The target is the monooxygenase dmxR10 from leotiomyceta: MPGPAETQAATLAKFIEGWKTFTPEAWTETWTDDCTQNFLPFTMGVPPRTKPEVLKLLPSLLGVLHNYKLEIYSVLHDASKGKAAIYATSFADTPFGDFKWTNEYAVFLTFSEDGTQVSKLEEMVDTAFYKEFFPKFQKYMIEKGAPANH

The starting binder is a nanobody, numbered sequentially along its chain: EVQLLESGGGEVQPGGSLRLSCAASGFDFFFFDMSWYRQAPGKQREWVSTIYFSGGTTYAESVKGRFTISRDNAKNTLYLQMSSLRAEDTAVYYCATKIRRIRDGTLRNREYWGQGTLVTVKP

The two are predicted to dock like this:
Amino acid sequence: MPGPAETQAATLAKFIEGWKTFTPEAWTETWTDDCTQNFLPFTMGVPPRTKPEVLKLLPSLLGVLHNYKLEIYSVLHDASKGKAAIYATSFADTPFGDFKWTNEYAVFLTFSEDGTQVSKLEEMVDTAFYKEFFPKFQKYMIEKGAPANH
Amino acid sequence: EVQLLESGGGEVQPGGSLRLSCAASGFDFFFFDMSWYRQAPGKQREWVSTIYFSGGTTYAESVKGRFTISRDNAKNTLYLQMSSLRAEDTAVYYCATKIRRIRDGTLRNREYWGQGTLVTVKP
Repeated sequence: MPGPAETQAATLAKFIEGWKTFTPEAWTETWTDDCTQNFLPFTMGVPPRTKPEVLKLLPSLLGVLHNYKLEIYSVLHDASKGKAAIYATSFADTPFGDFKWTNEYAVFLTFSEDGTQVSKLEEMVDTAFYKEFFPKFQKYMIEKGAPANH
Repeated sequence: EVQLLESGGGEVQPGGSLRLSCAASGFDFFFFDMSWYRQAPGKQREWVSTIYFSGGTTYAESVKGRFTISRDNAKNTLYLQMSSLRAEDTAVYYCATKIRRIRDGTLRNREYWGQGTLVTVKP
């Protein structure tokens, strides 16, 4: 029977593989039903996302991220506290001309009490990049989904 | 100081249209999910629609297909385009947002609401 640290490490490895795959199902595979995605920095002020909200919203984002690639810079695991941290970057092509997705992350995970799932995700993002990317994404989604008249 | 100011309410015939606005100040509007709620006389306040900072939208079943939520981040303004209005849409409409802050080392959620704008759909 694996110990608590080994159980958490297996969950962590599955989380990273799901993130590399980056489909809605793979991304959320390790999450508890009540897991939340929490954006950082705190001054960003964004409320937590529930798992149903993430599953509803993620497909449209994934629809504009082509050739997605995640690169892990470092991983730290503190088994006694039931936490892990991941520093990573991701890259993708977009349909916004020659604009590229180039996000950078510090991700903090809290494991469930039994260590088999992730119960909280805290994601520090590149807010300067977000302020550049999301206006283009929103414009694209409006133009793609716009009816024949305004 | 966070301020939310609704406008655009008024009287309208059944089947008519109306556009509500919510002017926002005192926070970085871009990063905040924004919502509309309404309260009819004698009823509890009910959620109408939310627009996420990323542009995604959600609607209450009672308004889906008739109401459209949108935002203009350059103007710090939230909108609700209402069409095919019915008597049951008569209510005071509020814009709202939730803001997470750290106070004394503790993460706290605060809700902010506008004063509301009255929409009356004539019988």

Nothing here was measured: the structures and the effects on binding are all computed predictions.

## Position 100 in CDR3

The variant containing Arg100→Val is predicted to bind about as tightly as the starting design. The binder's arginine lies against target Val46, Pro47 and Pro48. Valine keeps the Pro47 contact and makes a backbone-to-backbone hydrogen bond with target Gly45, an interaction that needs no long side chain. The starting design remains the template, the best design so far, on which the next mutation is made.

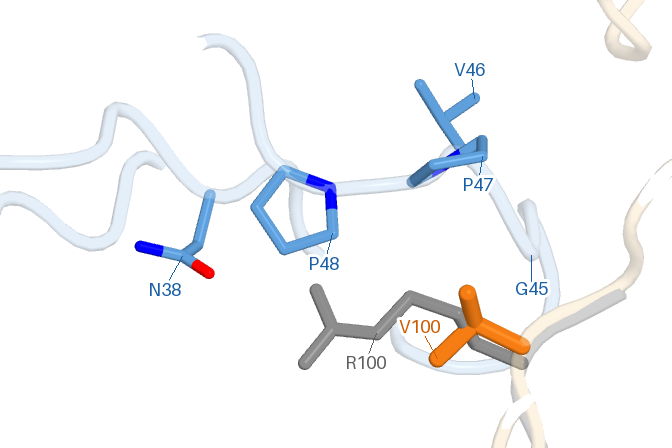
Arg100→Val beside target Asn38 and Gly45 through Pro48, with the old side chain in gray, the new one in orange and target residues in blue. In every panel, a dashed line is a polar contact in that particular model; the text counts only contacts that most of the models share.

## Position 32 in CDR1

On this binder, Phe32→His gives much tighter predicted binding. Both rings rest on target Gly45, but histidine also hydrogen-bonds to its backbone. Glycine leaves its main chain accessible, so a ring with polar nitrogens plausibly suits this spot better than a purely hydrocarbon one.

Shifts elsewhere may contribute. Binder Phe31 gains target Tyr130, binder Phe53 gains target Arg49, and binder Tyr52 stops packing against target Glu53. Binder Arg100 trades its contact with target Pro47 for a backbone hydrogen bond to Gly45. This variant becomes the template.

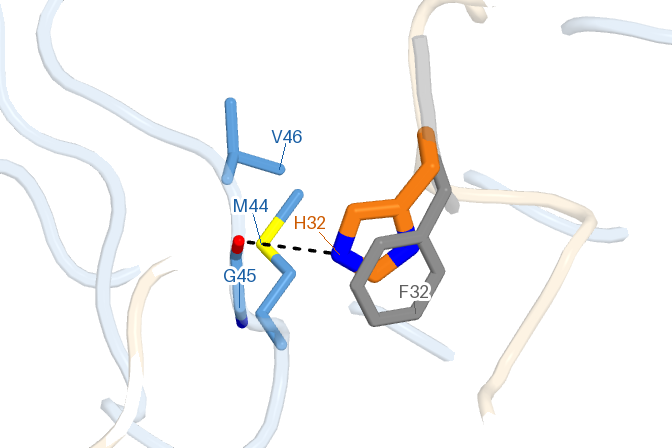
Phe32→His beside target Met44, Gly45 and Val46.

## Position 54 in CDR2

With Ser54→Thr, the binder's modelled hold on the target is essentially unchanged. Either residue sits against target Phe134. Threonine keeps the hydroxyl and adds a methyl group, which appears to fit without finding a new partner. The template keeps serine.

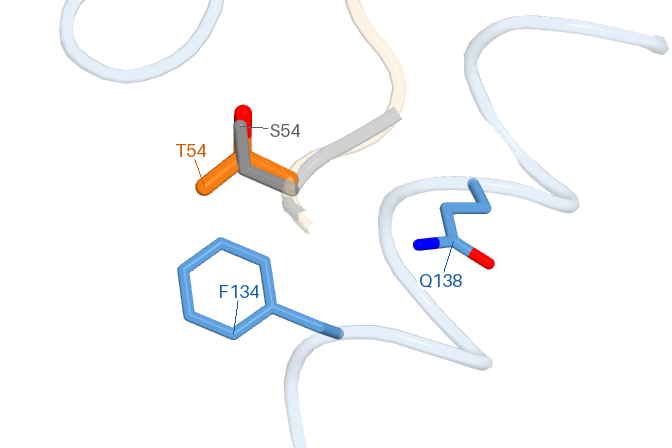
Ser54→Thr with target Phe134 and Gln138.

## Position 52 in CDR2

Think of Tyr52→Leu as a large downgrade to predicted binding. Leucine touches target Leu57 just as tyrosine does, so the local contact does not explain the drop. The losses appear elsewhere: binder Phe53 leaves target Arg49, and binder Arg100 loses its hydrogen bonds to target Asn38 and Gly45. The broad tyrosine ring may help set how the binder sits on the target. Tyr52 stays.

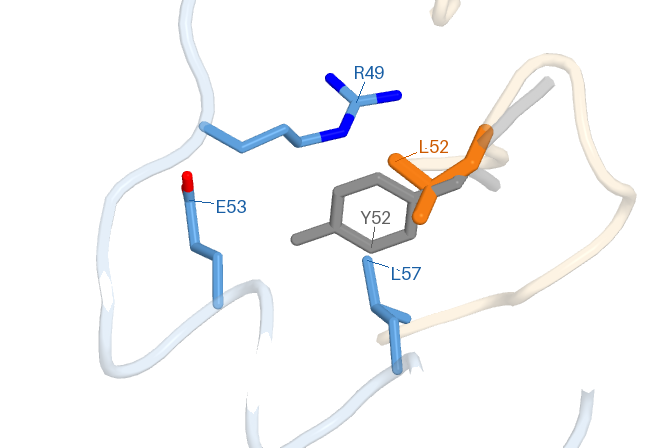
Tyr52→Leu near target Arg49, Glu53 and Leu57.

## Position 55 in CDR2

The variant containing Gly55→Phe is predicted to bind more tightly. Glycine only grazes target Gln138. Phenylalanine lies against Phe137, Gln138 and Met141 on a target helix, and a backbone hydrogen bond links it to target Asn149. Covering the nonpolar Phe137 and Met141 with a ring probably accounts for the gain, even though binder Phe53 loses touch with target Arg49. Phe55 joins His32 in the template.

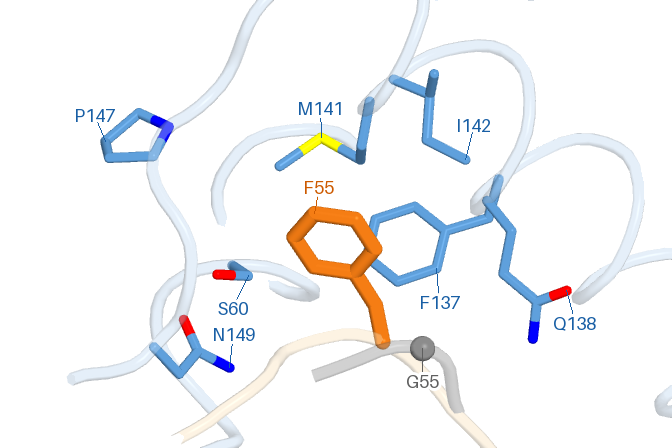
Gly55→Phe among target residues including Phe137, Gln138, Met141 and Asn149.

## Position 31 in CDR1

On this template, Phe31→Leu gives looser predicted binding. The phenylalanine reaches target Met44, Thr127, Tyr130 and Lys131, spanning a loop and a helix, whereas leucine reaches only Met44. Binder Asp28 also loses its salt bridge to target Lys131, and binder Phe30 and Ser54 lose contacts along that helix.

New contacts form, including a hydrogen bond from binder Asn73 to target Gln138, but they do not seem to compensate. Leucine is hydrophobic too, which suggests that the ring's size and shape matter. The template keeps Phe31.

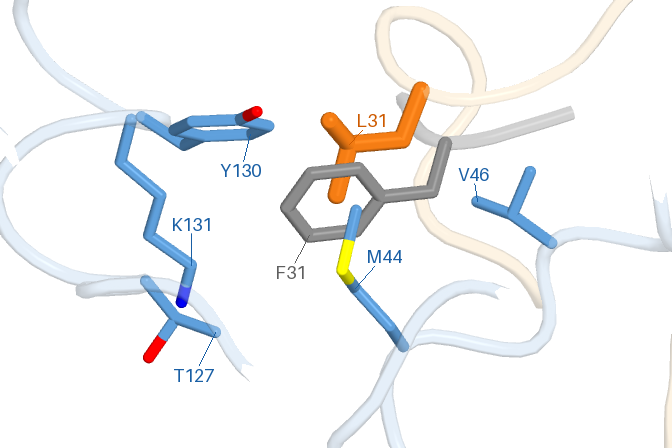
Phe31→Leu with target Met44, Thr127, Tyr130 and Lys131.

## Position 58 in CDR2

With Thr58→Glu, the binder's computed hold on the target tightens. Threonine already rests against target Lys56. Glutamate preserves that packing and adds a salt bridge to the lysine's positive tip, the likely source of the improvement. Binder Phe55 gives up its packing against target Gln138. Glu58 is carried forward with His32 and Phe55.

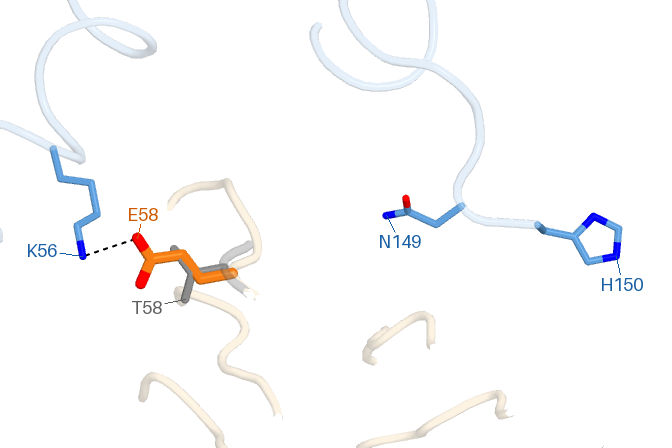
Thr58→Glu near target Lys56, Asn149 and His150.

## Position 31 revisited

Think of Phe31→Leu, made on the updated template, as a large downgrade to expected binding. Leucine again keeps only target Met44, giving up Thr127, Tyr130 and Lys131. The salt bridge from binder Asp28 to target Lys131 breaks again, and binder Ser54 again leaves target Phe134. This time binder Phe30 loses target Pro135. Similar losses in two backgrounds suggest that the ring also helps seat other binder residues against the helix. The mutation is not kept.

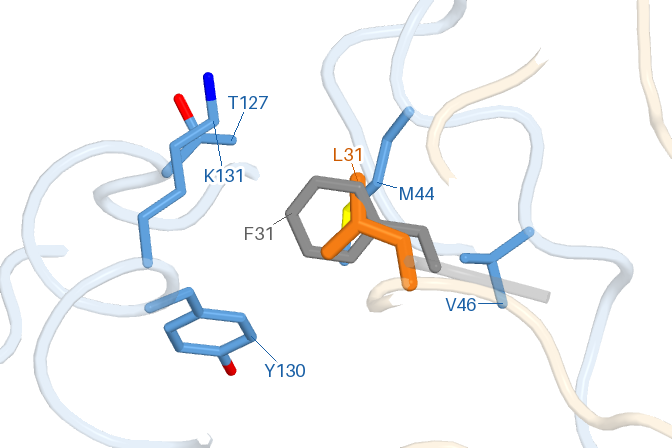
Phe31→Leu beside target Met44, Val46, Thr127, Tyr130 and Lys131.

## Position 55 revisited

The variant containing Phe55→Gly is predicted to bind more loosely. Restoring glycine removes the packing against target Phe137 and Met141 and leaves only a faint touch on Gln138. Binder Phe53 and Ser54 lose their backbone hydrogen bonds to target Gln138, although Phe53 picks up target Phe39 and Val46. The reversal supports the idea that the ring is still useful with Glu58 present, and Phe55 stays.

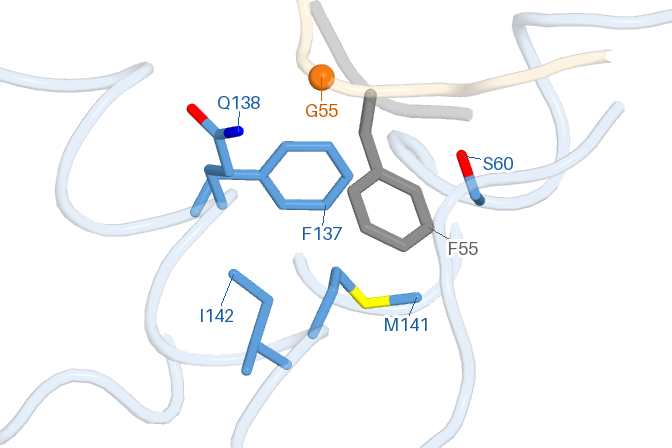
Phe55→Gly near target Phe137, Gln138 and Met141.

## Position 98 in CDR3

With Lys98→Thr, this binder is expected to bind much like the template. Both side chains touch target Pro47, and binder Arg100 now touches it too. Proline offers no charged partner, so the lysine's positive charge probably adds little here. The template retains Lys98.

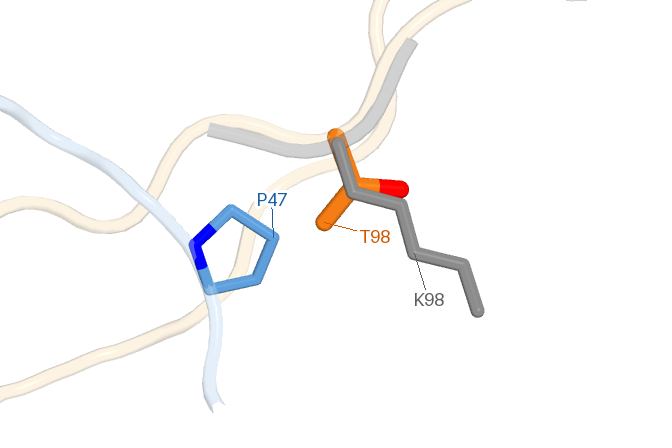
Lys98→Thr beside target Pro47.

## Position 100 revisited

With Arg100→Ala, the binder's predicted hold stays about the same. Alanine gives up the hydrogen bond to target Asn38 and the packing against target Gly45 and Pro48, keeping only the backbone bond to Gly45. Together with the valine variant, this suggests that the arginine side chain brings little net benefit, perhaps because immobilizing and desolvating it costs as much as its contacts return. The template is unchanged.

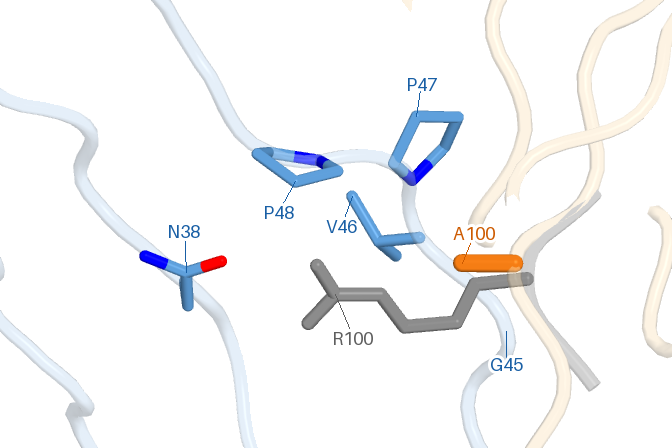
Arg100→Ala with target Asn38 and Gly45 through Pro48.

## Position 102 in CDR3

Think of Ile102→Leu as a large downgrade to modelled binding. Isoleucine presses against target Phe42, while leucine finds no lasting contact with the target. Binder Leu107 also comes away from Phe42, and contacts shift around binder Phe53 and Ser54. Isoleucine and leucine are isomers that differ in where they branch, so shape is a likelier explanation than hydrophobicity. Ile102 stays.

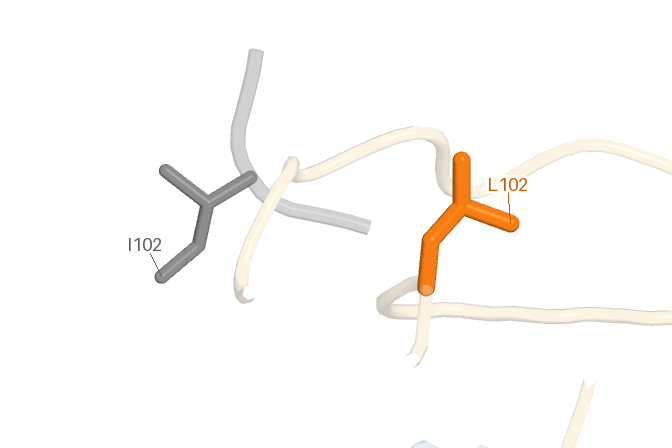
Ile102→Leu, with the old binder laid onto the new pose and no target residue near enough to draw.

## Position 33 in CDR1

The variant containing Asp33→Glu is predicted to bind far more loosely. Aspartate forms a salt bridge with target Arg49, but glutamate, despite having the same charge, settles on no target partner. Its extra methylene may carry the carboxylate out of position. Binder Phe53 gains packing against target Phe39, Met44 and Arg49, while both it and binder Ser54 lose their backbone bonds to target Gln138. The template keeps Asp33.

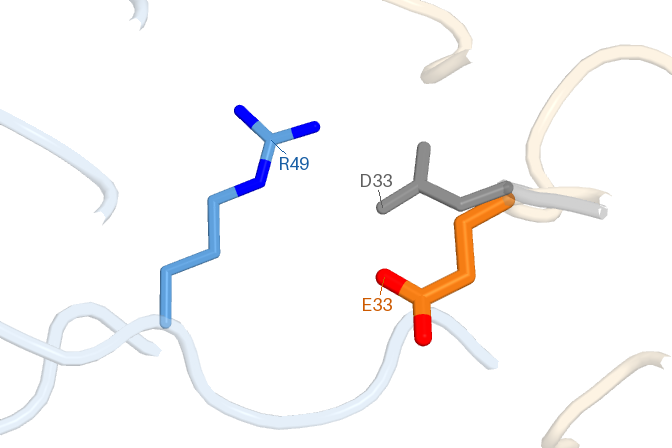
Asp33→Glu beside target Arg49.

## Position 28 in CDR1

On this binder, Asp28→Met gives much looser predicted binding. Aspartate pairs with the positive charge of target Lys131. Uncharged methionine cannot form that salt bridge and merely brushes target Thr43, Met44 and Lys131. Binder Phe55 regains its contact with target Gln138, apparently too little to replace the charge pair. Asp28 is retained.

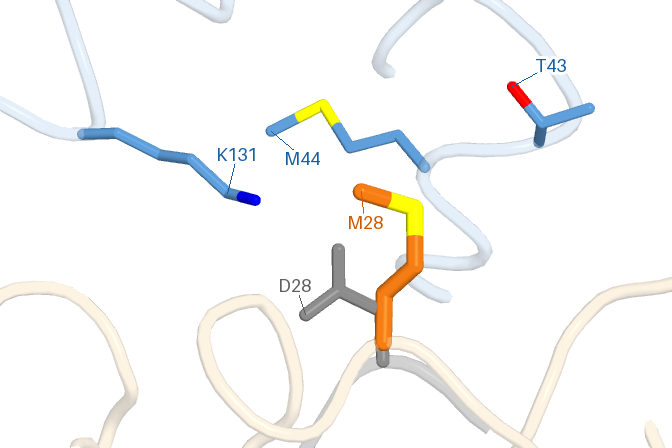
Asp28→Met near target Thr43, Met44 and Lys131.

## Position 107 in CDR3

With Leu107→Val, the binder's computed hold is effectively unchanged. The shorter valine still reaches target Phe42, so this position seems less demanding about shape than position 102. Binder Arg100 exchanges its packing against target Pro48 for a hydrogen bond to the backbone of target Phe39. The template keeps Leu107.

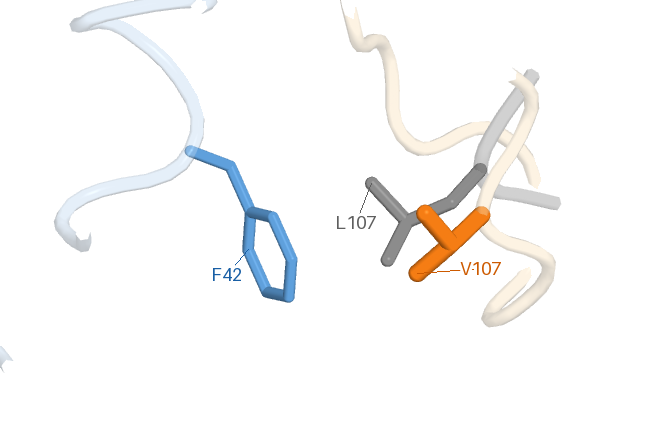
Leu107→Val beside target Phe42.

## The final design

The best design is Phe32→His + Gly55→Phe + Thr58→Glu. It is predicted to bind far better than the starting nanobody, with moderate confidence in the modelled interface.

Its sequence is: EVQLLESGGGEVQPGGSLRLSCAASGFDFFFHDMSWYRQAPGKQREWVSTIYFSFGTEYAESVKGRFTISRDNAKNTLYLQMSSLRAEDTAVYYCATKIRRIRDGTLRNREYWGQGTLVTVKP

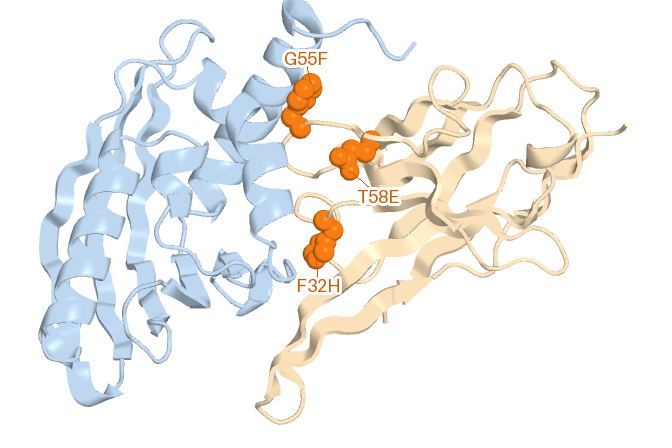
The whole final complex, with the target in pale blue, the binder in pale orange and the side chains of Phe32→His + Gly55→Phe + Thr58→Glu as orange spheres.

## What this target wants

The predictions favor aromatic rings against the target's helices. Binder Phe31 spans target Met44, Thr127, Tyr130 and Lys131, binder Phe55 covers target Phe137 and Met141, and binder Tyr52 rests on target Leu57. Binder Phe30 and Phe53 both touch target Phe134, though no variant tests them.

They also favor acidic side chains facing the target's basic ones: binder Asp28, Asp33 and Glu58 pair with target Lys131, Arg49 and Lys56, respectively. At binder position 32 they prefer histidine, which can hydrogen-bond to the backbone of target Gly45, and at 102 they prefer isoleucine against target Phe42.

Binder positions 54, 98, 100 and 107 accept the mutations tried with little predicted effect. The changes to avoid are replacing the rings at 31 or 52 with leucine, removing the ring at 55, and giving up the charge at 28. Even conservative swaps deserve caution at 33 and 102, where predicted binding appears to depend on the exact length or branching of the side chain.